The binder, a nanobody, covered a mostly helical surface on a eukaryotic 14-3-3 domain-containing protein, where nonpolar side chains lie among charged and polar ones. All structures and binding effects here are model predictions, and experiments might show something different.

Target sequence: MAVVPENLSREQYVYLAKLAEQAKRYEEMVSFMEKLVVGSAAAGSELTVEERNLLSVAYKNVIGSLWAAWRIVLSIEQKEESRVDKDRP

Starting nanobody: QVQLVQSGGGLVQAGGSLRLSCAASVRISGIILMGWYRQAPGKQRELVADISLLGRKNYADSGKGRFTISRDNAKNTVYLQMNRLKPEDTAVYYCHAFSFEEDGRLAWGQGTQVTVSS

Here is the predicted structure of the unmutated complex.
């Protein structure tokens, strides 16, 4: 049985997300920021500019590797579909 | 901005099942986190379940083992399957999304009533 702290403060999740960013552990960074979003939504509060930027950085880095693969597939299939349809990430 | 249109709620007897749907006006491949919250009268809004762009699912203890969240990118829709419903699941259920392209702002659906009779 392992116990993982689930109810950290917003500031603690920000701190952990920044550490994960420095370590280039972007999946962990995403996990910390997702927990922050859940807490913010439950409290009815909005994310700060810093929090939104961290969340965006985390996902862009994770999606970046998936994005590269997705762009290769897209370039083979359908590039004339300008702004119409991007069904797959 | 992202528009979320919910469906699937209603009245059901205890032990029954419901499937909630939340359709997005934009491709959900651009939505980072999508999920469900609920609010009963006199209570704060609480997480029910969410699913990330990466497919990671998260469930609140209140519905764990009974609720399943899923997404269908082709239909731009997220679903919450709720089984073995209890009267304490009675609440307004809200779909929620966080998207890259909306300046990181949270979007909410209009809410759907789920009522579980004993």
């Amino acid at each position: 049985m392992a116990v993982v702290p689930e109810n950290l403060s917003r500031e603690q999740y920000v701190y952990l997300a920044k550490l994960a960013e420095q370590a280039k552990r972007y999946e962990e960074m995403v996990s910390f920021m997702e927990k922050l979003v859940v807490g913010s939504a439950a409290a009815g509060s909005e994310l700060t500019v810093e929090e939104r930027n961290l969340l965006s950085v985390a996902y862009k880095n994770v999606i970046g590797s998936l994005w590269a693969a997705w762009r290769i597939v897209l370039s083979i299939e359908q590039k004339e579909e300008s702004r119409v349809d991007k069904d797959r990430p | 901005q992202v528009q979320l249109v919910q469906s699937g709620g209603g009245l059901v007897q205890a032990g029954g099942s419901l499937r909630l749907s939340c359709a997005a006006s934009v491709r959900i491949s651009g939505i980072i986190l999508m999920g469900w919250y609920r609010q009963a009268p006199g209570k704060q809004r609480e997480l029910v379940a969410d699913i990330s762009l990466l497919g990671r699912k998260n469930y609140a203890d209140s519905g764990k083992g009974r609720f399943t969240i899923s997404r269908d990118n082709a239909k731009n829709t997220v679903y919450l399957q709720m089984n073995r419903l209890k009267p304490e699941d009675t609440a307004v259920y809200y779909c929620h999304a966080f998207s890259f392209e909306e300046d990181g702002r949270l979007a909410w659906g209009q809410g759907t009533q789920v009522t579980v009779s004993s």

Residues are numbered sequentially along each chain, without an antibody numbering scheme. Each step changed the baseline, meaning the best design up to that point. The starting nanobody could not be placed on the target with confidence.

## Step 1: G30S

Binder Gly30, in CDR1, had no contacts that could be assigned. Our model suggested that G30S did not affect recognition of the target. Adding a small hydroxyl-bearing side chain left the pose uncertain, and the change was dropped.

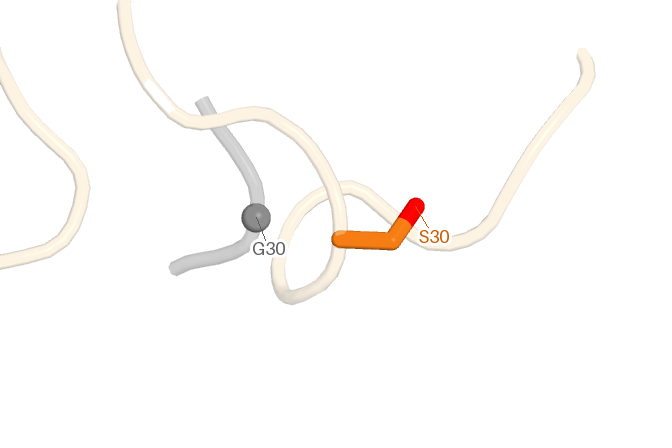
G30S, with no target residue near enough to draw; close-ups show the old side chain in gray, the new one in orange and target residues in blue. Here and below, any dashes link polar atoms that lie close in one sampled model; only those that persist from model to model count as bonds in the text.

## Step 2: R27P

Binder Arg27, also in CDR1, had no known partner. R27P, when placed in the baseline, left predicted binding about where it was. Proline removes a positive charge and restricts the backbone, but no reliable pose emerged and arginine stayed.

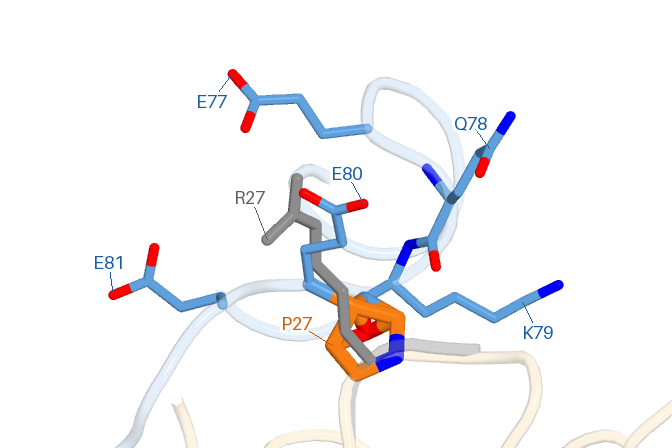
R27P with target residues Glu77 to Glu81, the old binder laid onto the new pose.

## Step 3: D103E

The contacts of binder Asp103, in CDR3, were likewise unknown. With D103E, the binder was predicted to bind about as tightly as before. Glutamate carries the same charge on a longer arm, but the placement remained unresolved, and the change was not kept.

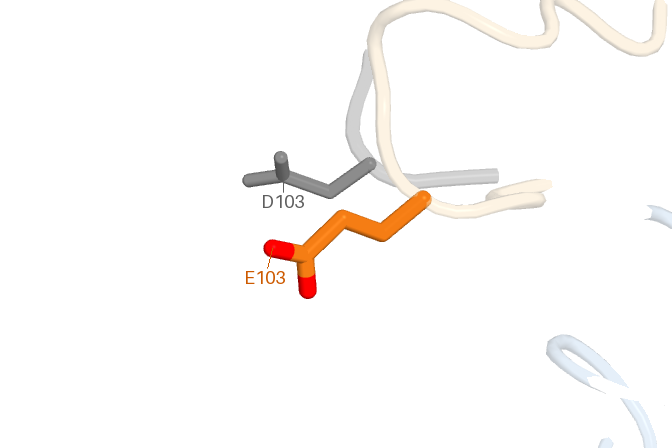
D103E, the old binder laid onto the new pose, with no target residue in drawing range.

## Step 4: F100M

Binder Phe100, in CDR3, had no established contacts either. No effect on affinity was expected from F100M. Trading the ring for a flexible nonpolar chain did not settle the pose, so the starting design remained the baseline.

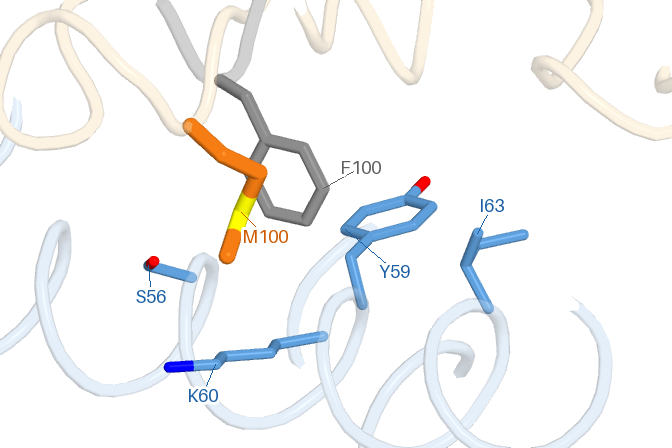
F100M beside target Ser56, Tyr59, Lys60 and Ile63.

## Step 5: L33F

Binder Leu33, in CDR1, also lacked a defined partner. Our model estimated that L33F boosted binding. The nanobody now took a definite position, with Phe33 lying against target Glu34, Val37 and Val38. The broad ring probably covered the valines and the nonpolar stem of the glutamate better than leucine could. L33F entered the baseline.

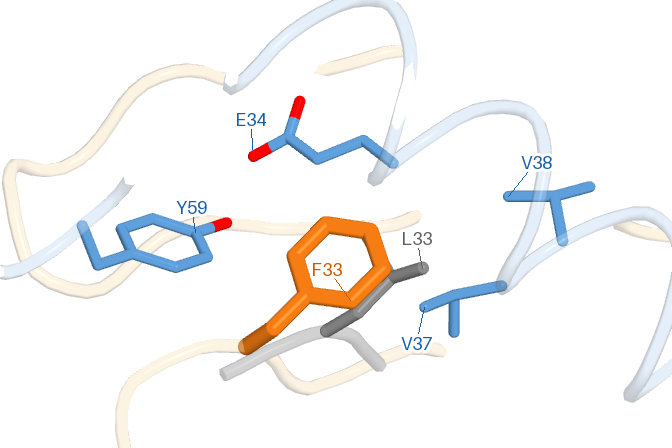
L33F with target Glu34, Val37, Val38 and Tyr59.

## Step 6: I32V

Binder Ile32, in CDR1, rested against target Tyr59. Our model suggested that I32V hindered recognition of the target. Valine still reached Tyr59, but being one carbon shorter it may have covered less of the ring. Isoleucine was retained.

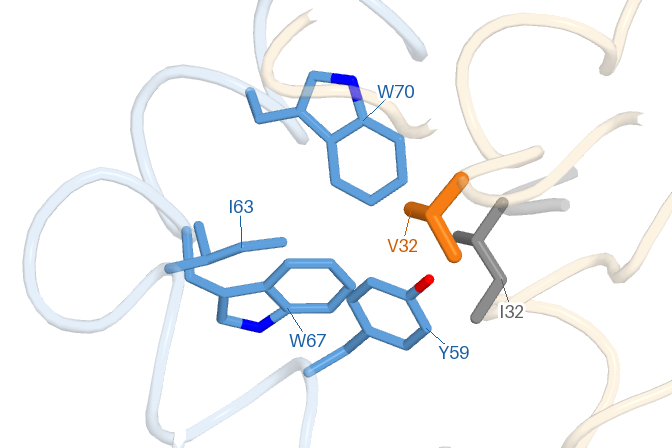
I32V near target Tyr59, Ile63, Trp67 and Trp70.

## Step 7: R27T+F100I

Binder Arg27 grazed target Gln78, while binder Phe100 lay against target Ser56, Lys60 and Trp67. R27T+F100I, when placed in the baseline, shifted predicted binding unfavorably. The pose became uncertain again. Isoleucine branches next to the backbone and may have fitted poorly where the ring had been, but the loss could not be assigned to either change alone. Both were dropped.

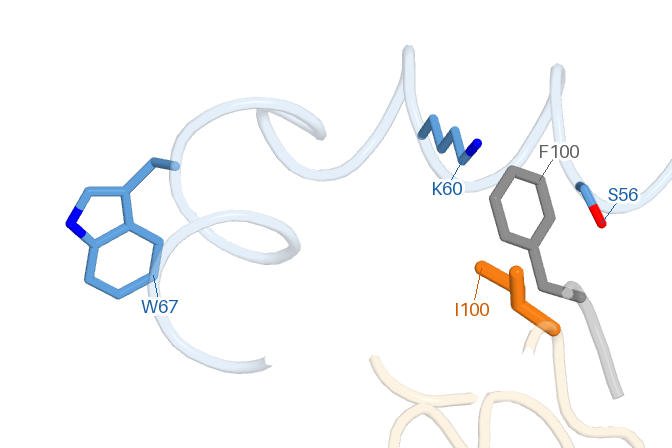
The F100I change with target Ser56, Lys60 and Trp67.

## Step 8: G104Y

Binder Gly104, in CDR3, made only slight contact with target Arg52. With G104Y, the binder was predicted to bind far less tightly. No dependable pose remained. In this baseline, the loop may have been unable to accommodate a large ring or the loss of glycine's flexibility. The change was rejected.

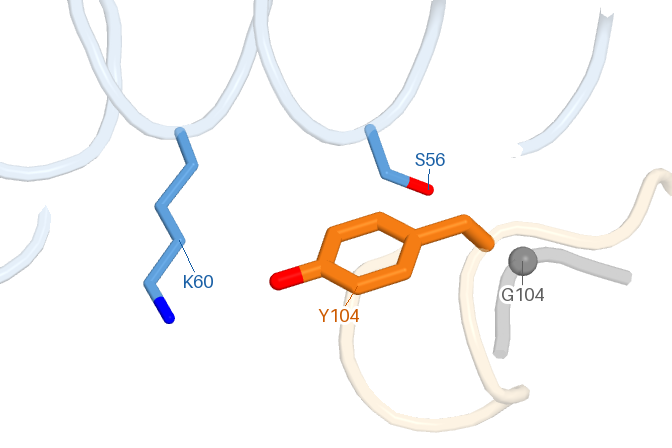
G104Y near target Ser56 and Lys60.

## Step 9: F100Y

Binder Phe100 still sat against target Ser56, Lys60 and Trp67. The expected effect of F100Y on affinity was strongly detrimental. The model could no longer place the nanobody reliably. Tyrosine adds only a hydroxyl, which suggests that this spot lacked room or a partner for a polar group at the ring's tip. Phenylalanine stayed.

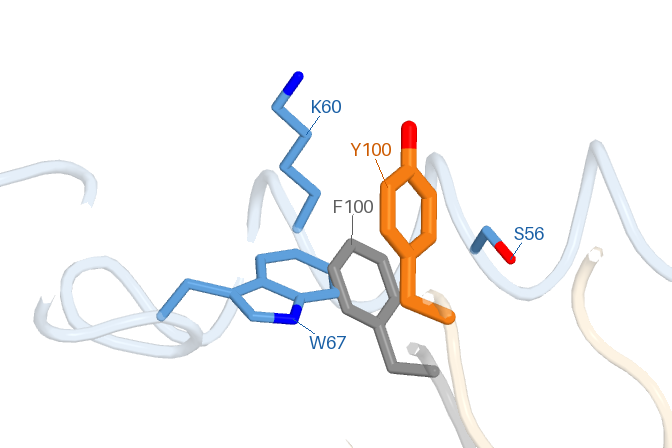
F100Y with target Ser56, Lys60 and Trp67.

## Step 10: I28L

Binder Ile28, in CDR1, brushed target Gln78. Our model estimated that I28L diminished binding. Leu28 made no consistent contact with the target, and binder Phe100 lost its contact with target Lys60. The different branching may have reshaped CDR1 and shifted the nanobody slightly. The baseline was unchanged.

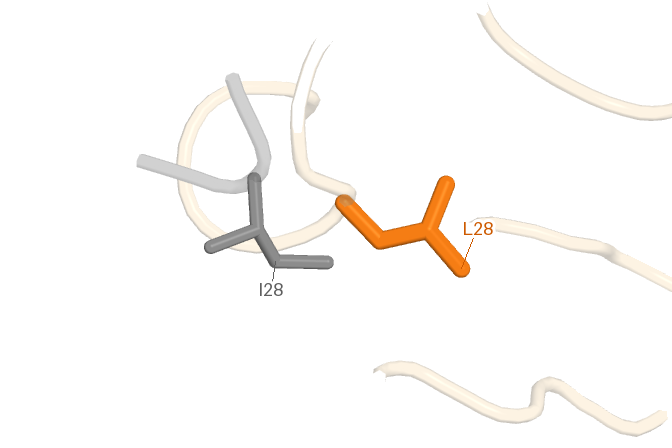
I28L, the old binder laid onto the new pose, with no target residue close enough to show.

## Step 11: S52N

Binder Ser52, in CDR2, only just reached target Glu34 and Tyr59. Our model suggested that S52N enhanced recognition of the target. Asn52 formed a hydrogen bond to Glu34 and settled against Tyr59, although framework Arg45 of the binder lost contact with target Ala42. The longer side chain probably brought a hydrogen-bond donor within good reach of the carboxylate. S52N was carried forward.

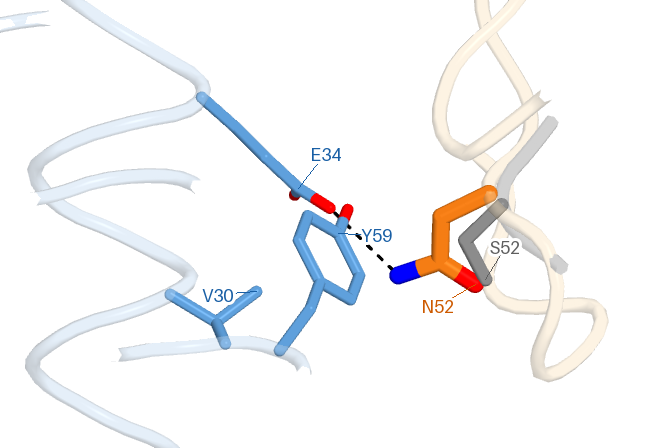
S52N with target Val30, Glu34 and Tyr59.

## Step 12: F100L

In the new baseline, binder Phe100 touched target Ser56 and Lys60. F100L, when placed in the baseline, shifted predicted binding favorably. Leu100 kept those contacts and also reached target Trp67. A compact nonpolar side chain without branching next to the backbone may have fitted here more easily than the rigid ring. The change was kept.

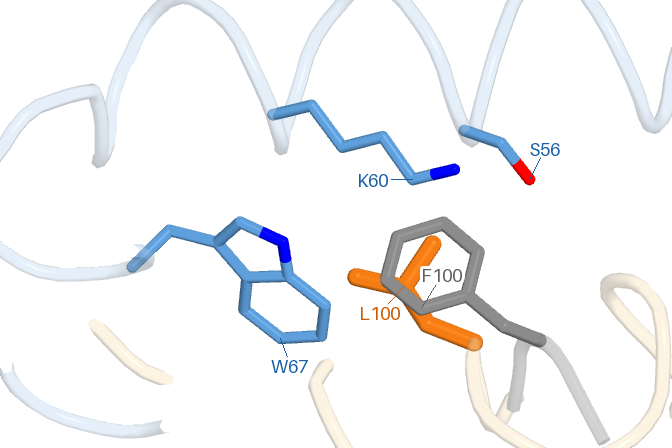
F100L with target Ser56, Lys60 and Trp67, the old binder laid onto the new pose.

## Step 13: L54G+F98L

Binder Leu54, in CDR2, lay against target Val62, and binder Phe98, in CDR3, against target Leu55. With L54G+F98L, the binder was predicted to bind less tightly. Leu98 preserved the contact with Leu55, whereas Gly54 had no lasting contact with the target. Uncovering Val62 is a plausible cause, though neither change was tested alone. Neither was kept.

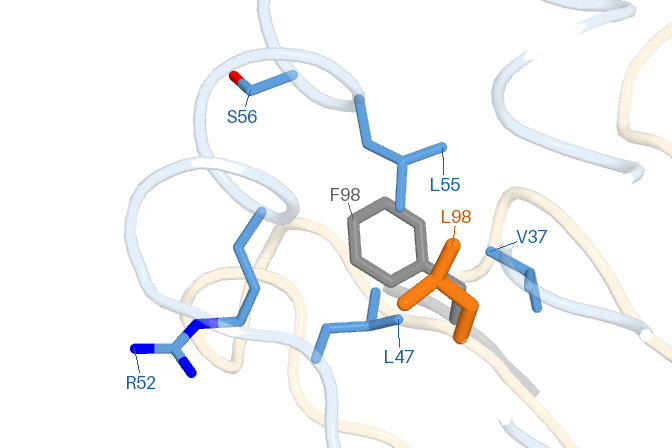
The F98L change among target Val37, Leu47, Arg52, Leu55 and Ser56.

## Step 14: F98V+L106M

Binder Phe98 still touched target Leu55, and binder Leu106, also in CDR3, touched target Leu47. The expected effect of F98V+L106M on affinity was beneficial. Val98 only skimmed target Val37 and Leu55, but Met106 stretched across target Val37, Ser40, Ala41 and Leu47. Elsewhere, binder Ile32 gained contact with target Leu55, binder Tyr37 with target Ala42, and binder Arg105 with target Arg52.

The smaller valine may have let the nanobody sit closer while the flexible methionine filled the adjoining space. Their separate contributions were unknown, and both entered the baseline.

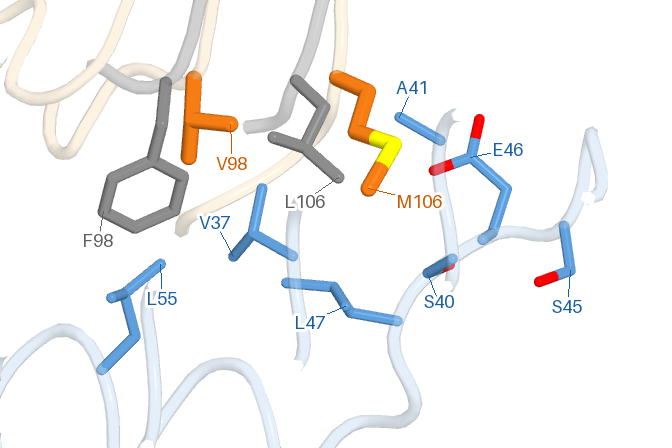
F98V+L106M with target residues including Val37, Ser40, Ala41, Leu47 and Leu55.

## Step 15: E101D

Binder Glu101, in CDR3, had no persistent contact with the target. Our model estimated that E101D did not appreciably change binding. Aspartate found no partner either, so shortening this acidic side chain probably mattered little to the interface. Glutamate was retained.

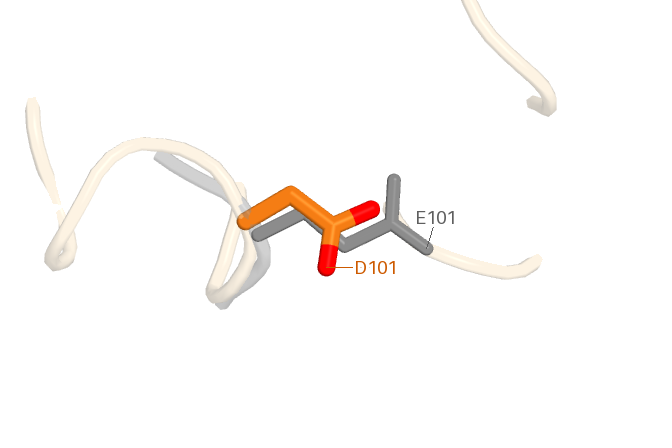
E101D, with no target residue near enough to appear.

## Step 16: G104Y

Binder Gly104 now lightly touched target Leu47 and Arg52. Our model suggested that G104Y, in this baseline, had little effect on recognition of the target. Tyr104 lay against target Arg52, Leu55 and Ser56 and hydrogen-bonded to Ser56, while binder Leu100 lost its contact with that serine. The gains and the loss may have cancelled out. The contrast with step 8 suggests that the intervening changes had made the ring easier to accommodate. Glycine stayed.

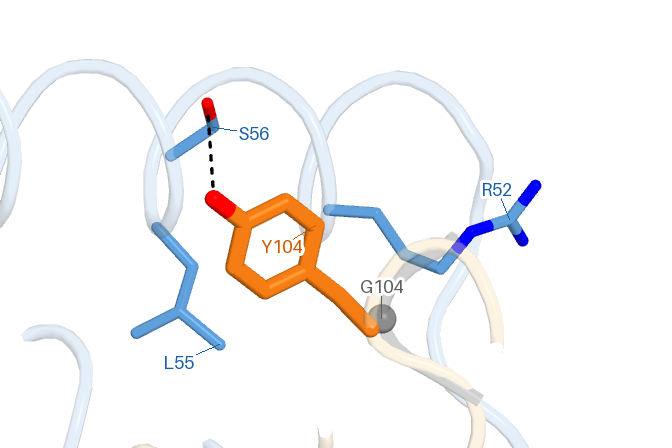
G104Y with target Arg52, Leu55 and Ser56, the old binder laid onto the new pose.

## Step 17: N52L

Binder Asn52 hydrogen-bonded to target Glu34 and lay against both Glu34 and Tyr59. N52L, when placed in the baseline, caused a large unfavorable shift in predicted binding. Leu52 still touched Glu34, but the hydrogen bond and the Tyr59 contact were gone. Binder Phe33, Leu54 and Arg105 also lost their contacts with target Glu34, Val62 and Arg52, respectively. Leucine is close to asparagine in size, so the polar amide was probably what mattered. The change was rejected.

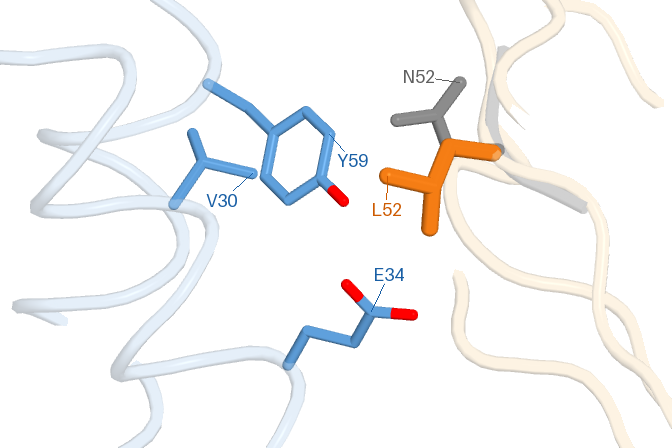
N52L with target Val30, Glu34 and Tyr59, the old binder laid onto the new pose.

## The final design

The best design was the baseline from step 14, carrying L33F+S52N+F98V+F100L+L106M. It was predicted to bind far better than the starting nanobody, with moderate confidence in the modelled interface.

Final nanobody: QVQLVQSGGGLVQAGGSLRLSCAASVRISGIIFMGWYRQAPGKQRELVADINLLGRKNYADSGKGRFTISRDNAKNTVYLQMNRLKPEDTAVYYCHAVSLEEDGRMAWGQGTQVTVSS

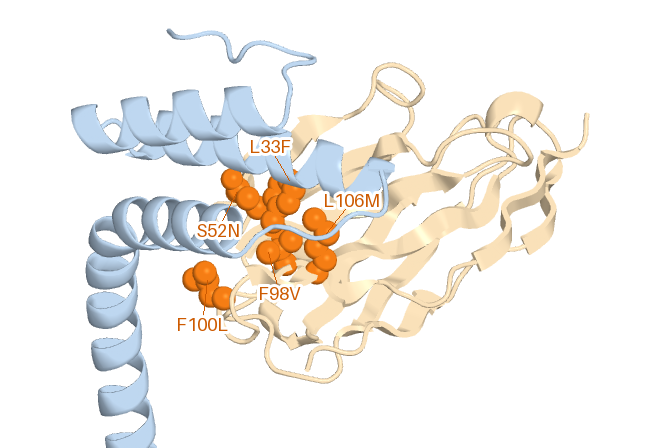
The whole final complex, with the target in pale blue, the binder in pale orange and side chains that differ from the start as orange spheres.

## What the target wants from a binder

The predictions favor broad nonpolar coverage of the target's Val37, Val38, Ala41, Ala42 and Leu47. An aromatic ring at binder position 33 served the valines, with Met106 alongside, supported only in combination with Val98. The binder's framework Tyr37, Arg45, Leu47 and Trp108, together with His96 in CDR3, completed this patch.

Target Leu55, Tyr59, Val62, Ile63 and Leu66 were covered by binder Ile32, Leu53 and Leu54, and the predictions favor keeping full-sized aliphatic side chains there. At binder position 100, beside target Ser56, they favor leucine over phenylalanine.

Among polar contacts, they favor a hydrogen-bond donor for target Glu34, supplied by binder Asn52. Binder Asp103 formed a salt bridge and a backbone hydrogen bond with target Arg52, although its value was never tested in a settled pose. Binder Arg105 also touched that arginine, bringing like charges close together.

The predictions argue against leucine at binder positions 28 and 52, valine at 32, tyrosine at 100 and, less certainly, removing the side chain at 54. Tyrosine at 104 was at best neutral despite its extra contacts, and its effect depended on the rest of the binder.